Redesigning a minibinder against an Actinomycetes methyltransferase domain

The target is a methyltransferase domain-containing protein from Actinomycetes.

Target sequence: GGGPGERAADIGSGTGDELQALAAAVLPGGEAIGVEPNAGLRAEAARRATEAGSAATFVDGDAYALPFPDASVDVARCERVWQHLDHPERAAIEIARVLRSGGRVALIDTDWATAIIHPGDPEVLERLHRFWLSRFPNPLSGRRLTGQLTAAGLVVDDLGSQALIQDARAIDTIMTMSTDLALAEGVITEPERDNLVADLRAGASRGDFHFSVTMFGVLAHKP
Starting binder, a 65-residue minibinder: SKIEEYKKALEELEEEYKEEKKKAAKKLKSSDGSDSSFLKRLFIEYAASGLQFQIQVAQIFLAMM

Predicted structure:
Amino acid sequence: GGGPGERAADIGSGTGDELQALAAAVLPGGEAIGVEPNAGLRAEAARRATEAGSAATFVDGDAYALPFPDASVDVARCERVWQHLDHPERAAIEIARVLRSGGRVALIDTDWATAIIHPGDPEVLERLHRFWLSRFPNPLSGRRLTGQLTAAGLVVDDLGSQALIQDARAIDTIMTMSTDLALAEGVITEPERDNLVADLRAGASRGDFHFSVTMFGVLAHKP
Amino acid sequence: SKIEEYKKALEELEEEYKEEKKKAAKKLKSSDGSDSSFLKRLFIEYAASGLQFQIQVAQIFLAMM
């Protein structure tokens, strides 16, 4: 993370909650800046920072054109943005551009192909899996983070992955939403949707339910 | 409507996540000060609460509706 006197950037800062801790960490003398292309999210983030008494600020920009001079950023973080990028390799080069020598970046993202869902008809689950992957420009993002940072000239200092295991509440949120979308798109039939949801609920009630996905994190620095 | 039901479910998850995030932060402080890796700290937060993943995925699906 950041320390006193440092400039920290959060790429794709959203509503800004994660940046507030970093803003506190860089004082005195530093600054924490969220880069967010969505004006509504920037406005909400600014309101939340003011309410919390945080020094975090928010600027327009995106991962392909960061609003910072070359070698001007000490610490960058980017969480759950990479999966939405058509050209993540270009974003990695842009991060490398803005980092100073010795500057650090943390990338965190999901690898959607690692999703495991049980129980259910395997053929229906396979169709849902493919449908879900098709909704992201970069569904295998998590596994590719280290290679993309290395190709941009950064040195990987630490890497990790963690399965995020979901409880049965995911049935009534993620699974019902996902199967409703798949039904509307003609990927599954109404009986297939109904049977899968029933299978998941019955599995959960007998203790035979699993839903997980793997999140990846990489720390790297600019030499 | 189903969209309104999903929005309500998302709001309830968000409130629960705020509480789980507080618990995870407290746990990290009490574990030890030698745990300095940013990624390790971050994964402890996520592993302590699967709700952040559910919230983000629900938001993605709602945007598609």

Every structure and every change in binding described here is computed by a structure prediction model; nothing is measured in the lab.

Q: Trial 1. Gain, loss or no change in predicted binding from L39Q, F53I, V57S and F61L, all on the binder's helix 2?
A: No change, by the prediction; the starting design stays the working design. L39 lies against the target's D158, L159, G217 and V218. F53, V57 and F61 all reach the target's I174, and F53 and V57 share W112. The variant has no reliably placed interface, so its new contacts can't be read. The smaller, more polar side chains may be tolerated together, but the contacts don't show how.

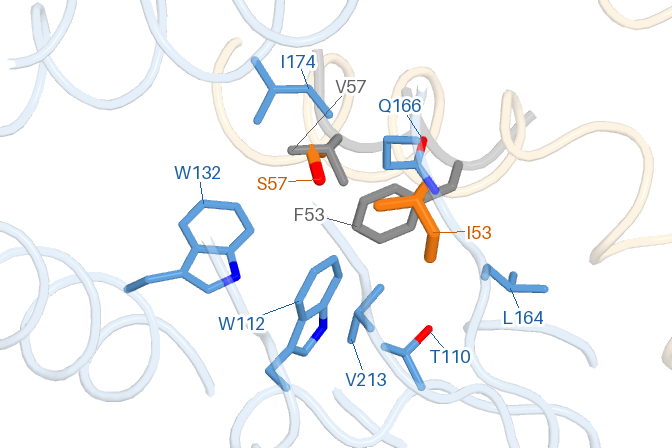
F53I and V57S beside the target's W112, I174 and V213, with old side chains in gray, new ones in orange and target residues in blue. Only one of the repeated predictions is pictured each time, with dashes for its possible hydrogen bonds; the text counts only contacts that most of the models share.

Q: Trial 2. Summarise the predicted binding consequence of the L13K and M65L variant for the target.
A: Reduced binding, as modelled, so neither replacement is kept. L13, on helix 1, rests on the target's T173, while M65, at the chain's end, touches M177 and L181. The variant's own contacts are unresolved. A charged lysine probably fits the spot beside T173 less well than leucine, though the two replacements aren't separated.

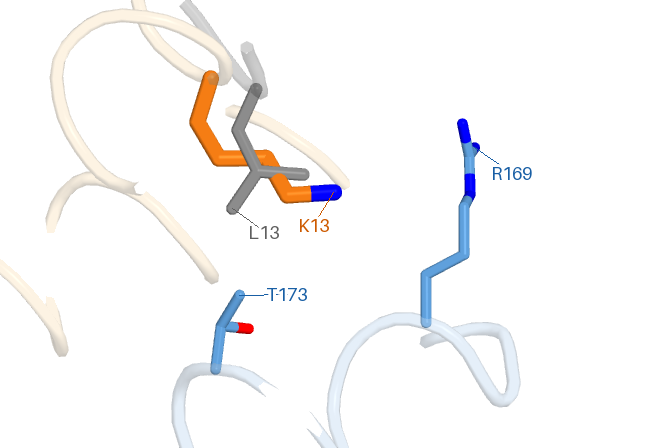
L13K near the target's R169 and T173.

Q: Trial 3. I'm planning to introduce Y6->F on helix 1. What happens to predicted binding?
A: Binding is expected to decrease, and Y6 stays. In the working design Y6 hydrogen-bonds to D180 and to the backbone of T176 on the target, and its ring lies against T176 and M177. Phenylalanine keeps the ring but has no hydroxyl. As this is the only replacement, the loss likely reflects those missing hydrogen bonds, although the model gives no dependable view of F6.

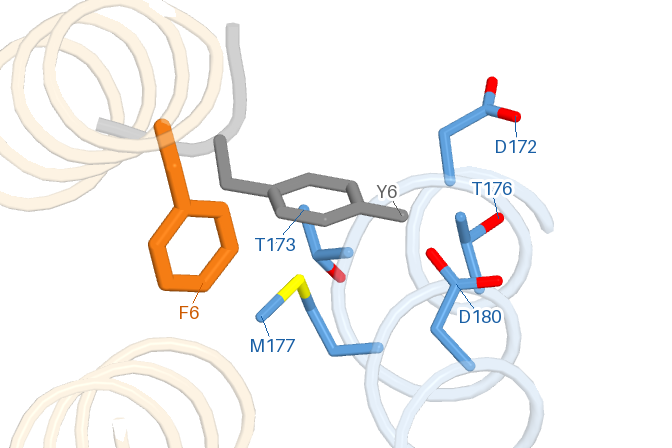
Y6F beside the target's T176, M177 and D180.

Q: Trial 4. Gain, loss or no change in predicted binding from Y6H on helix 1 with F43L, V57K and A58M on helix 2?
A: A predicted loss; the working design is unchanged. Y6 again gives up its place by D180 and T176. F43 sits among the target's G160, S161, Q162, M215 and F216, V57 against W112 and I174, and A58 against M177. V57K puts a charge beside a tryptophan and an isoleucine, a plausible cost, but four replacements move at once and the new contacts are not resolved.

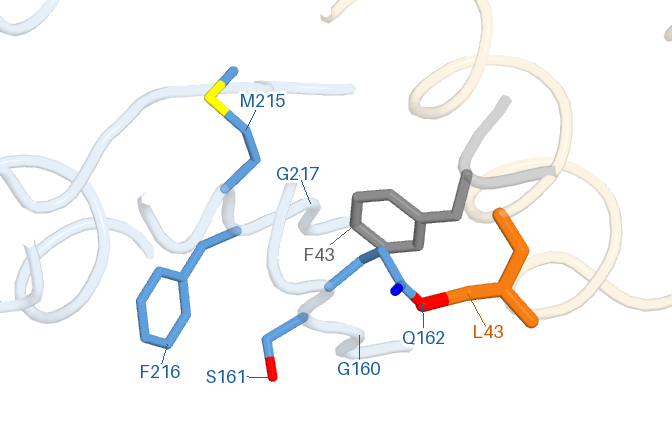
F43L beside the target's G160, Q162, M215 and F216.

Q: Trial 5. Summarise the predicted binding consequence of the A58Q variant for the target.
A: Reduced binding, by the model's estimate, and A58 stays. This small helix 2 residue nestles against the target's M177. Glutamine is longer and polar, and probably a poor partner for that greasy methionine. The replacement stands alone, so the predicted loss belongs to it, even though its exact placement is uncertain.

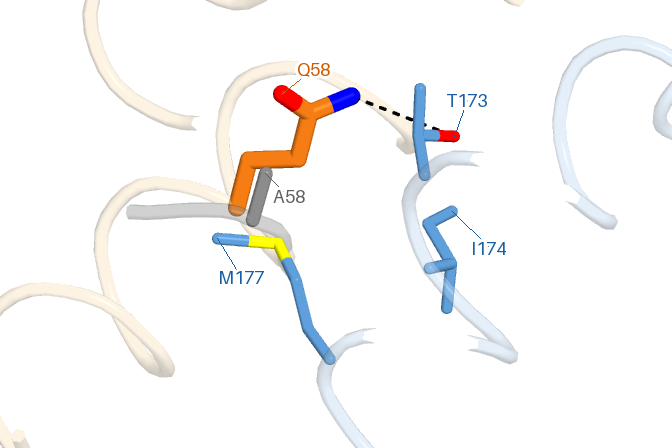
A58Q beside the target's T173, I174 and M177.

Q: Trial 6. I'm planning to introduce K2I on helix 1 with L42A, L51I and F53M on helix 2. What happens to predicted binding?
A: Binding is predicted to decrease, and all four are dropped. K2 forms a salt bridge with the target's D180, which isoleucine cannot do. L42 touches I108, L51 touches R169, and F53 fills a patch made by W112, L164, Q166, I174 and V213. Losing the salt bridge may contribute, but no replacement is isolated and the variant's contacts can't be trusted.

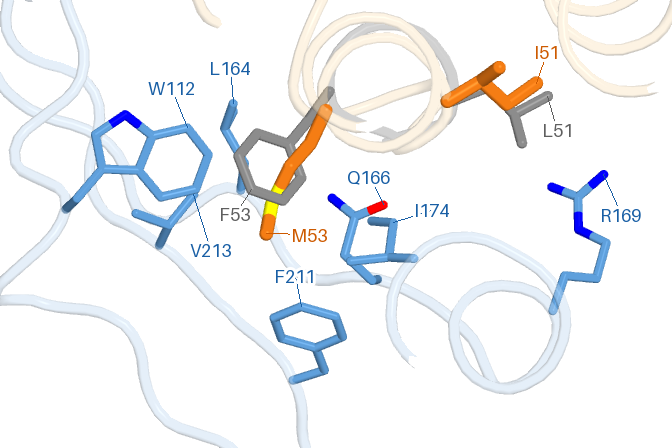
L51I and F53M near the target's W112, R169, I174 and V213.

Q: Trial 7. Gain, loss or no change in predicted binding from I60V on helix 2?
A: A predicted gain, and V60 enters the working design. I60 touches the target's F136, and the slightly shorter valine still does. Elsewhere, Y46 now reaches L164, and Q54 trades a hydrogen bond with D167 for one with T173. The gain belongs to this single replacement, but its nearly unchanged local contact doesn't explain it.

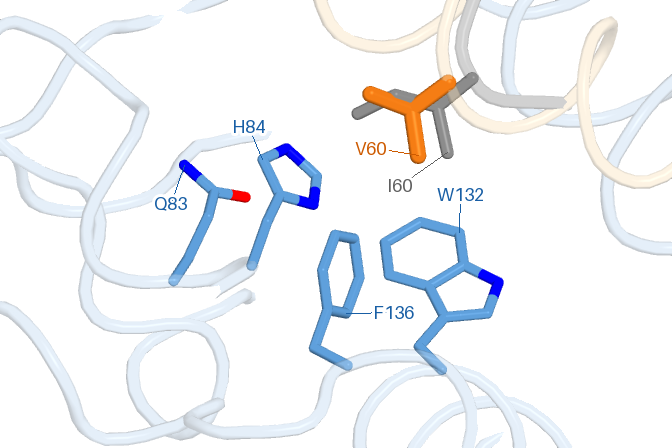
I60V beside the target's W132 and F136.

Q: Trial 8. Summarise the predicted binding consequence of the L39Q, F43Q, Y46A and V60M variant, all on helix 2, for the target.
A: Strongly enhanced binding, as predicted, and all four join the working design. L39 gives up its contacts with D158, L159, G217 and L219; Q39 instead hydrogen-bonds to Q162 and to the backbone of S161 on the target. Q43 keeps only a faint contact with Q162. A46 loses tyrosine's hydrogen bond to E79 but meets Q162, and M60 adds R135 to F136. Q39's new hydrogen bonds may help, yet L39Q also appeared in a batch that made no difference, so the credit stays shared.

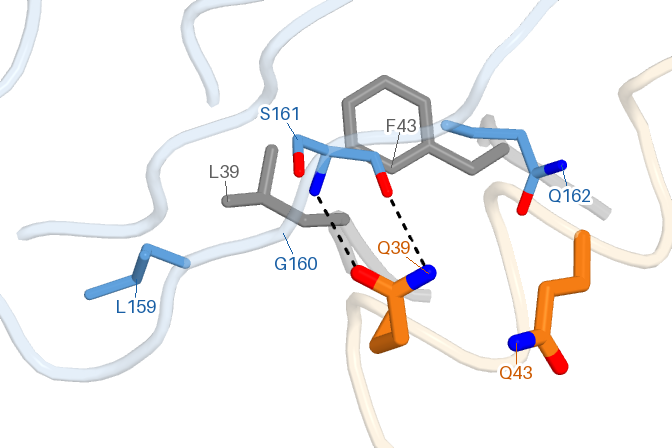
L39Q and F43Q near the target's G160, S161 and Q162, with the old binder laid onto the new pose.

Q: Trial 9. I'm planning to introduce E16I on helix 1, F38I on helix 2 and M65I at the chain's end. What happens to predicted binding?
A: Binding is modelled to decrease, so none is carried forward. I16 still touches the target's R169 but loses E16's salt bridge with it, a likely cost. I38 keeps its backbone hydrogen bond to D158 and contacts L159, G217 and V218, though not I108. I65 loses M177 and L181. The batch doesn't show which replacement matters most.

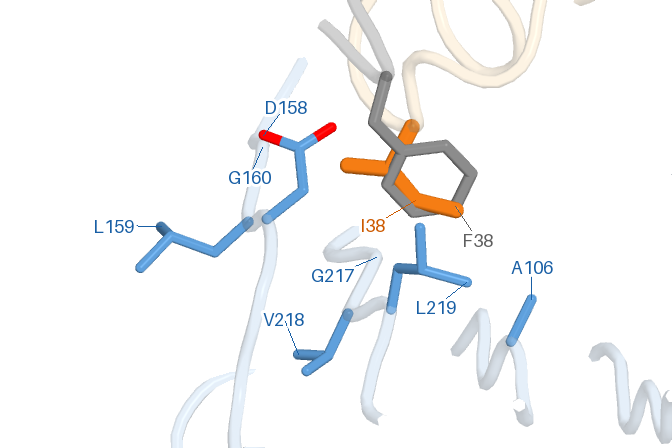
F38I beside the target's D158, L159, G217 and V218.

Q: Trial 10. Gain, loss or no change in predicted binding from Q52L and Q54V on helix 2?
A: A large predicted loss; both glutamines stay. Q52 lies along the target's R80. Q54 hydrogen-bonds to Q166 and also touches A170 and I174. Valine's side chain cannot hydrogen-bond, which may be part of the cost, but the pair is tested together and the variant's interface is too uncertain to read.

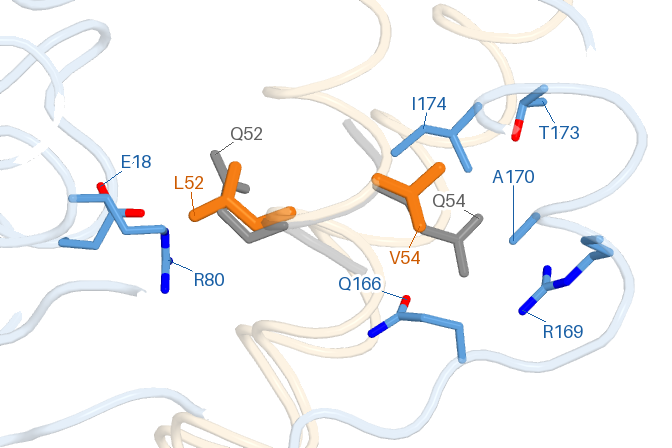
Q52L and Q54V near the target's R80, Q166, A170 and I174.

Q: Trial 11. Summarise the predicted binding consequence of the K2A and L13N variant, both on helix 1, for the target.
A: Much reduced binding, according to the prediction, and the working design stands. K2 has its salt bridge with the target's D180, while L13 only grazes T173. Alanine removes the positive charge, and asparagine replaces a greasy side chain with a polar one. The lost charge pairing is a reasonable suspect, not a proven one, since no trustworthy contacts emerge for the variant.

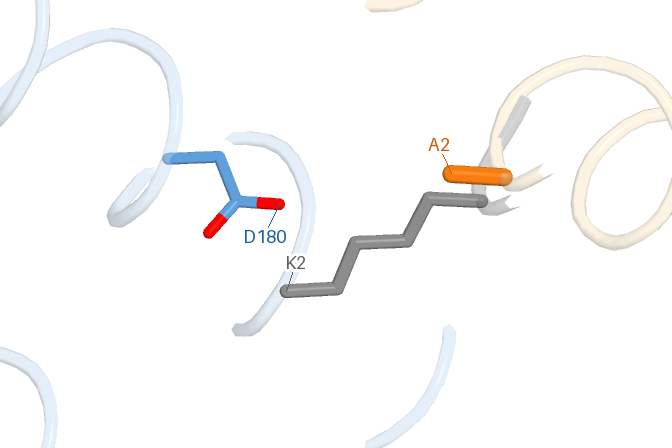
K2A beside the target's D180.

Q: Trial 12. I'm planning to introduce Y17R on helix 1 with L42E and Q54R on helix 2. What happens to predicted binding?
A: Binding is predicted to decrease sharply, and none is kept. Y17 hydrogen-bonds to the target's E18, L42 rests on G160 and S161, and Q54 hydrogen-bonds to Q166. All three replacements bring in charge. E42 in particular swaps a hydrophobic contact for a negative charge, which may suit that surface badly, but the replacements aren't separated and the new contacts remain unclear.

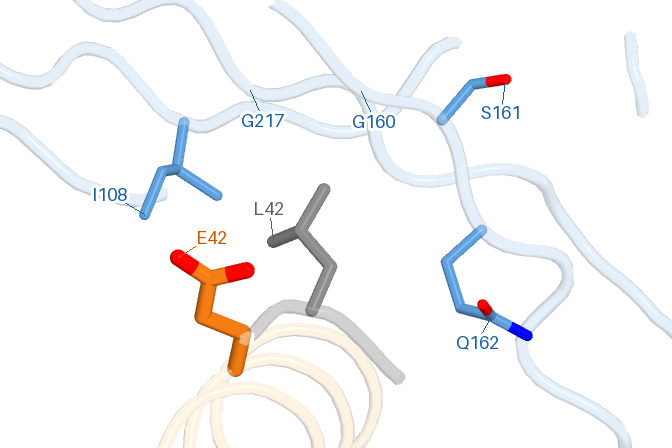
L42E near the target's G160 and S161, laid onto the earlier design's pose.

Q: Trial 13. Gain, loss or no change in predicted binding from L13F on helix 1 with F38V and F53I on helix 2?
A: A predicted gain, and all three enter the working design. F13 makes firmer contact with the target's T173 than L13 did. V38 keeps the backbone hydrogen bond to D158, loses I108, and adds L159 and L219. I53 leaves T110 and I174 but gains L164 and Q166. The larger ring at 13 may help, though the gain belongs to the batch.

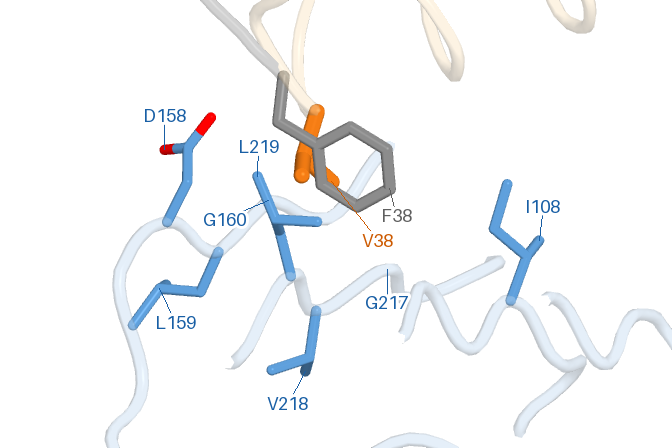
F38V beside the target's D158, L159, G217 and L219.

Q: Trial 14. Summarise the predicted binding consequence of the G50A and A58M variant, both on helix 2, for the target.
A: Enhanced binding, the model predicts, and both are carried forward. A50 keeps the backbone hydrogen bond to the target's Q166 and adds a contact with L164. M58 keeps M177 and adds T173. F13 shifts from T173 to R169. The added hydrophobic contact probably helps, but A58M also sat in a losing batch, so neither replacement earns sole credit.

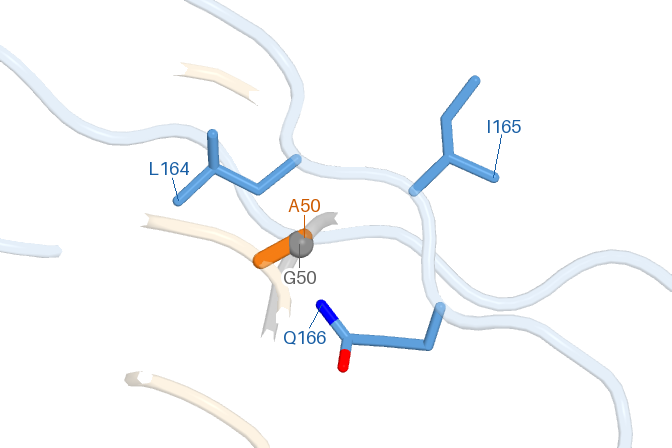
G50A beside the target's L164 and Q166.

Q: Trial 15. I'm planning to introduce E16I on helix 1 with Q39M, Q52L and F61A on helix 2. What happens to predicted binding?
A: Binding is expected to drop sharply, and all four are rejected. I16 loses the salt bridge with the target's R169, M39 loses the hydrogen bond to the backbone of S161, and L52 loses the one to R80. A61 keeps only traces of F61's contacts with M177 and L181, and none with W132 or S178. Losing so many polar pairings at once likely hurts, but the shares can't be divided.

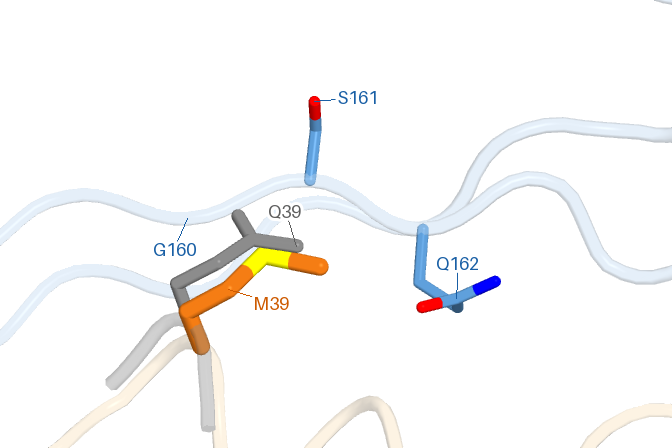
Q39M beside the target's G160, S161 and Q162.

Q: Trial 16. Gain, loss or no change in predicted binding from S30A on helix 1 with V57S and F61L on helix 2?
A: No change, by the prediction, so the working design stays as it is. Position 30 has no lasting contact with the target before or after. S57 loses W112 but keeps W132 and I174. L61 keeps W132, M177 and S178, trading L181 for I174. Most of the contacts survive, which may be why the result holds level.

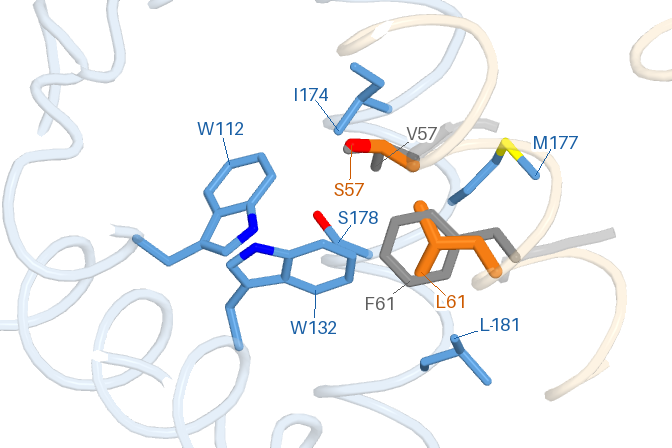
V57S and F61L beside the target's W132, I174, M177 and L181.

The best design overall is the one from trial 14, predicted to bind far better than the start.

Final binder: SKIEEYKKALEEFEEEYKEEKKKAAKKLKSSDGSDSSVQKRLQIEAAASALQIQIQVMQMFLAMM

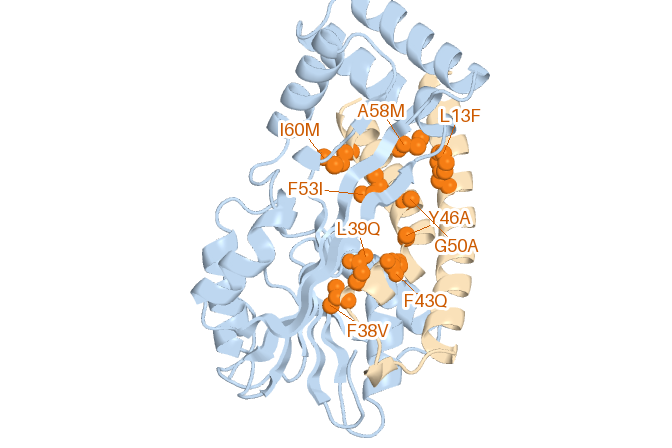
The whole final complex, with the target in pale blue, the binder in pale orange and the side chains that differ from the start as orange spheres.

What does this target want from a binder? On helix 1, the predictions favor a tyrosine at 6, where removing only the hydroxyl costs binding. They also favor keeping the charges of K2 and E16, which face the target's D180 and R169; every batch that removes either one loses. Position 13 seems to want a hydrophobic side chain, perhaps a large one: lysine and asparagine appear in losing batches, phenylalanine in a winning one.

On helix 2, glutamines at 39, 52 and 54 suit the polar features around S161, R80, Q166 and T173, and batches that make 52 or 54 hydrophobic lose heavily. Position 42 appears to need leucine, and 38 accepts valine in a winning batch. Near W112, W132, I174 and M177, positions 53, 57 and 61 mostly want hydrophobic side chains, though V57S and F61L are tolerated together. Position 58 should avoid glutamine; methionine there has mixed results. Position 60 takes valine on its own, and methionine as part of a winning batch.

Above all, the predictions favor avoiding stray charge on hydrophobic contacts and the loss of established salt bridges and hydrogen bonds. Where replacements came together, these lessons remain tentative.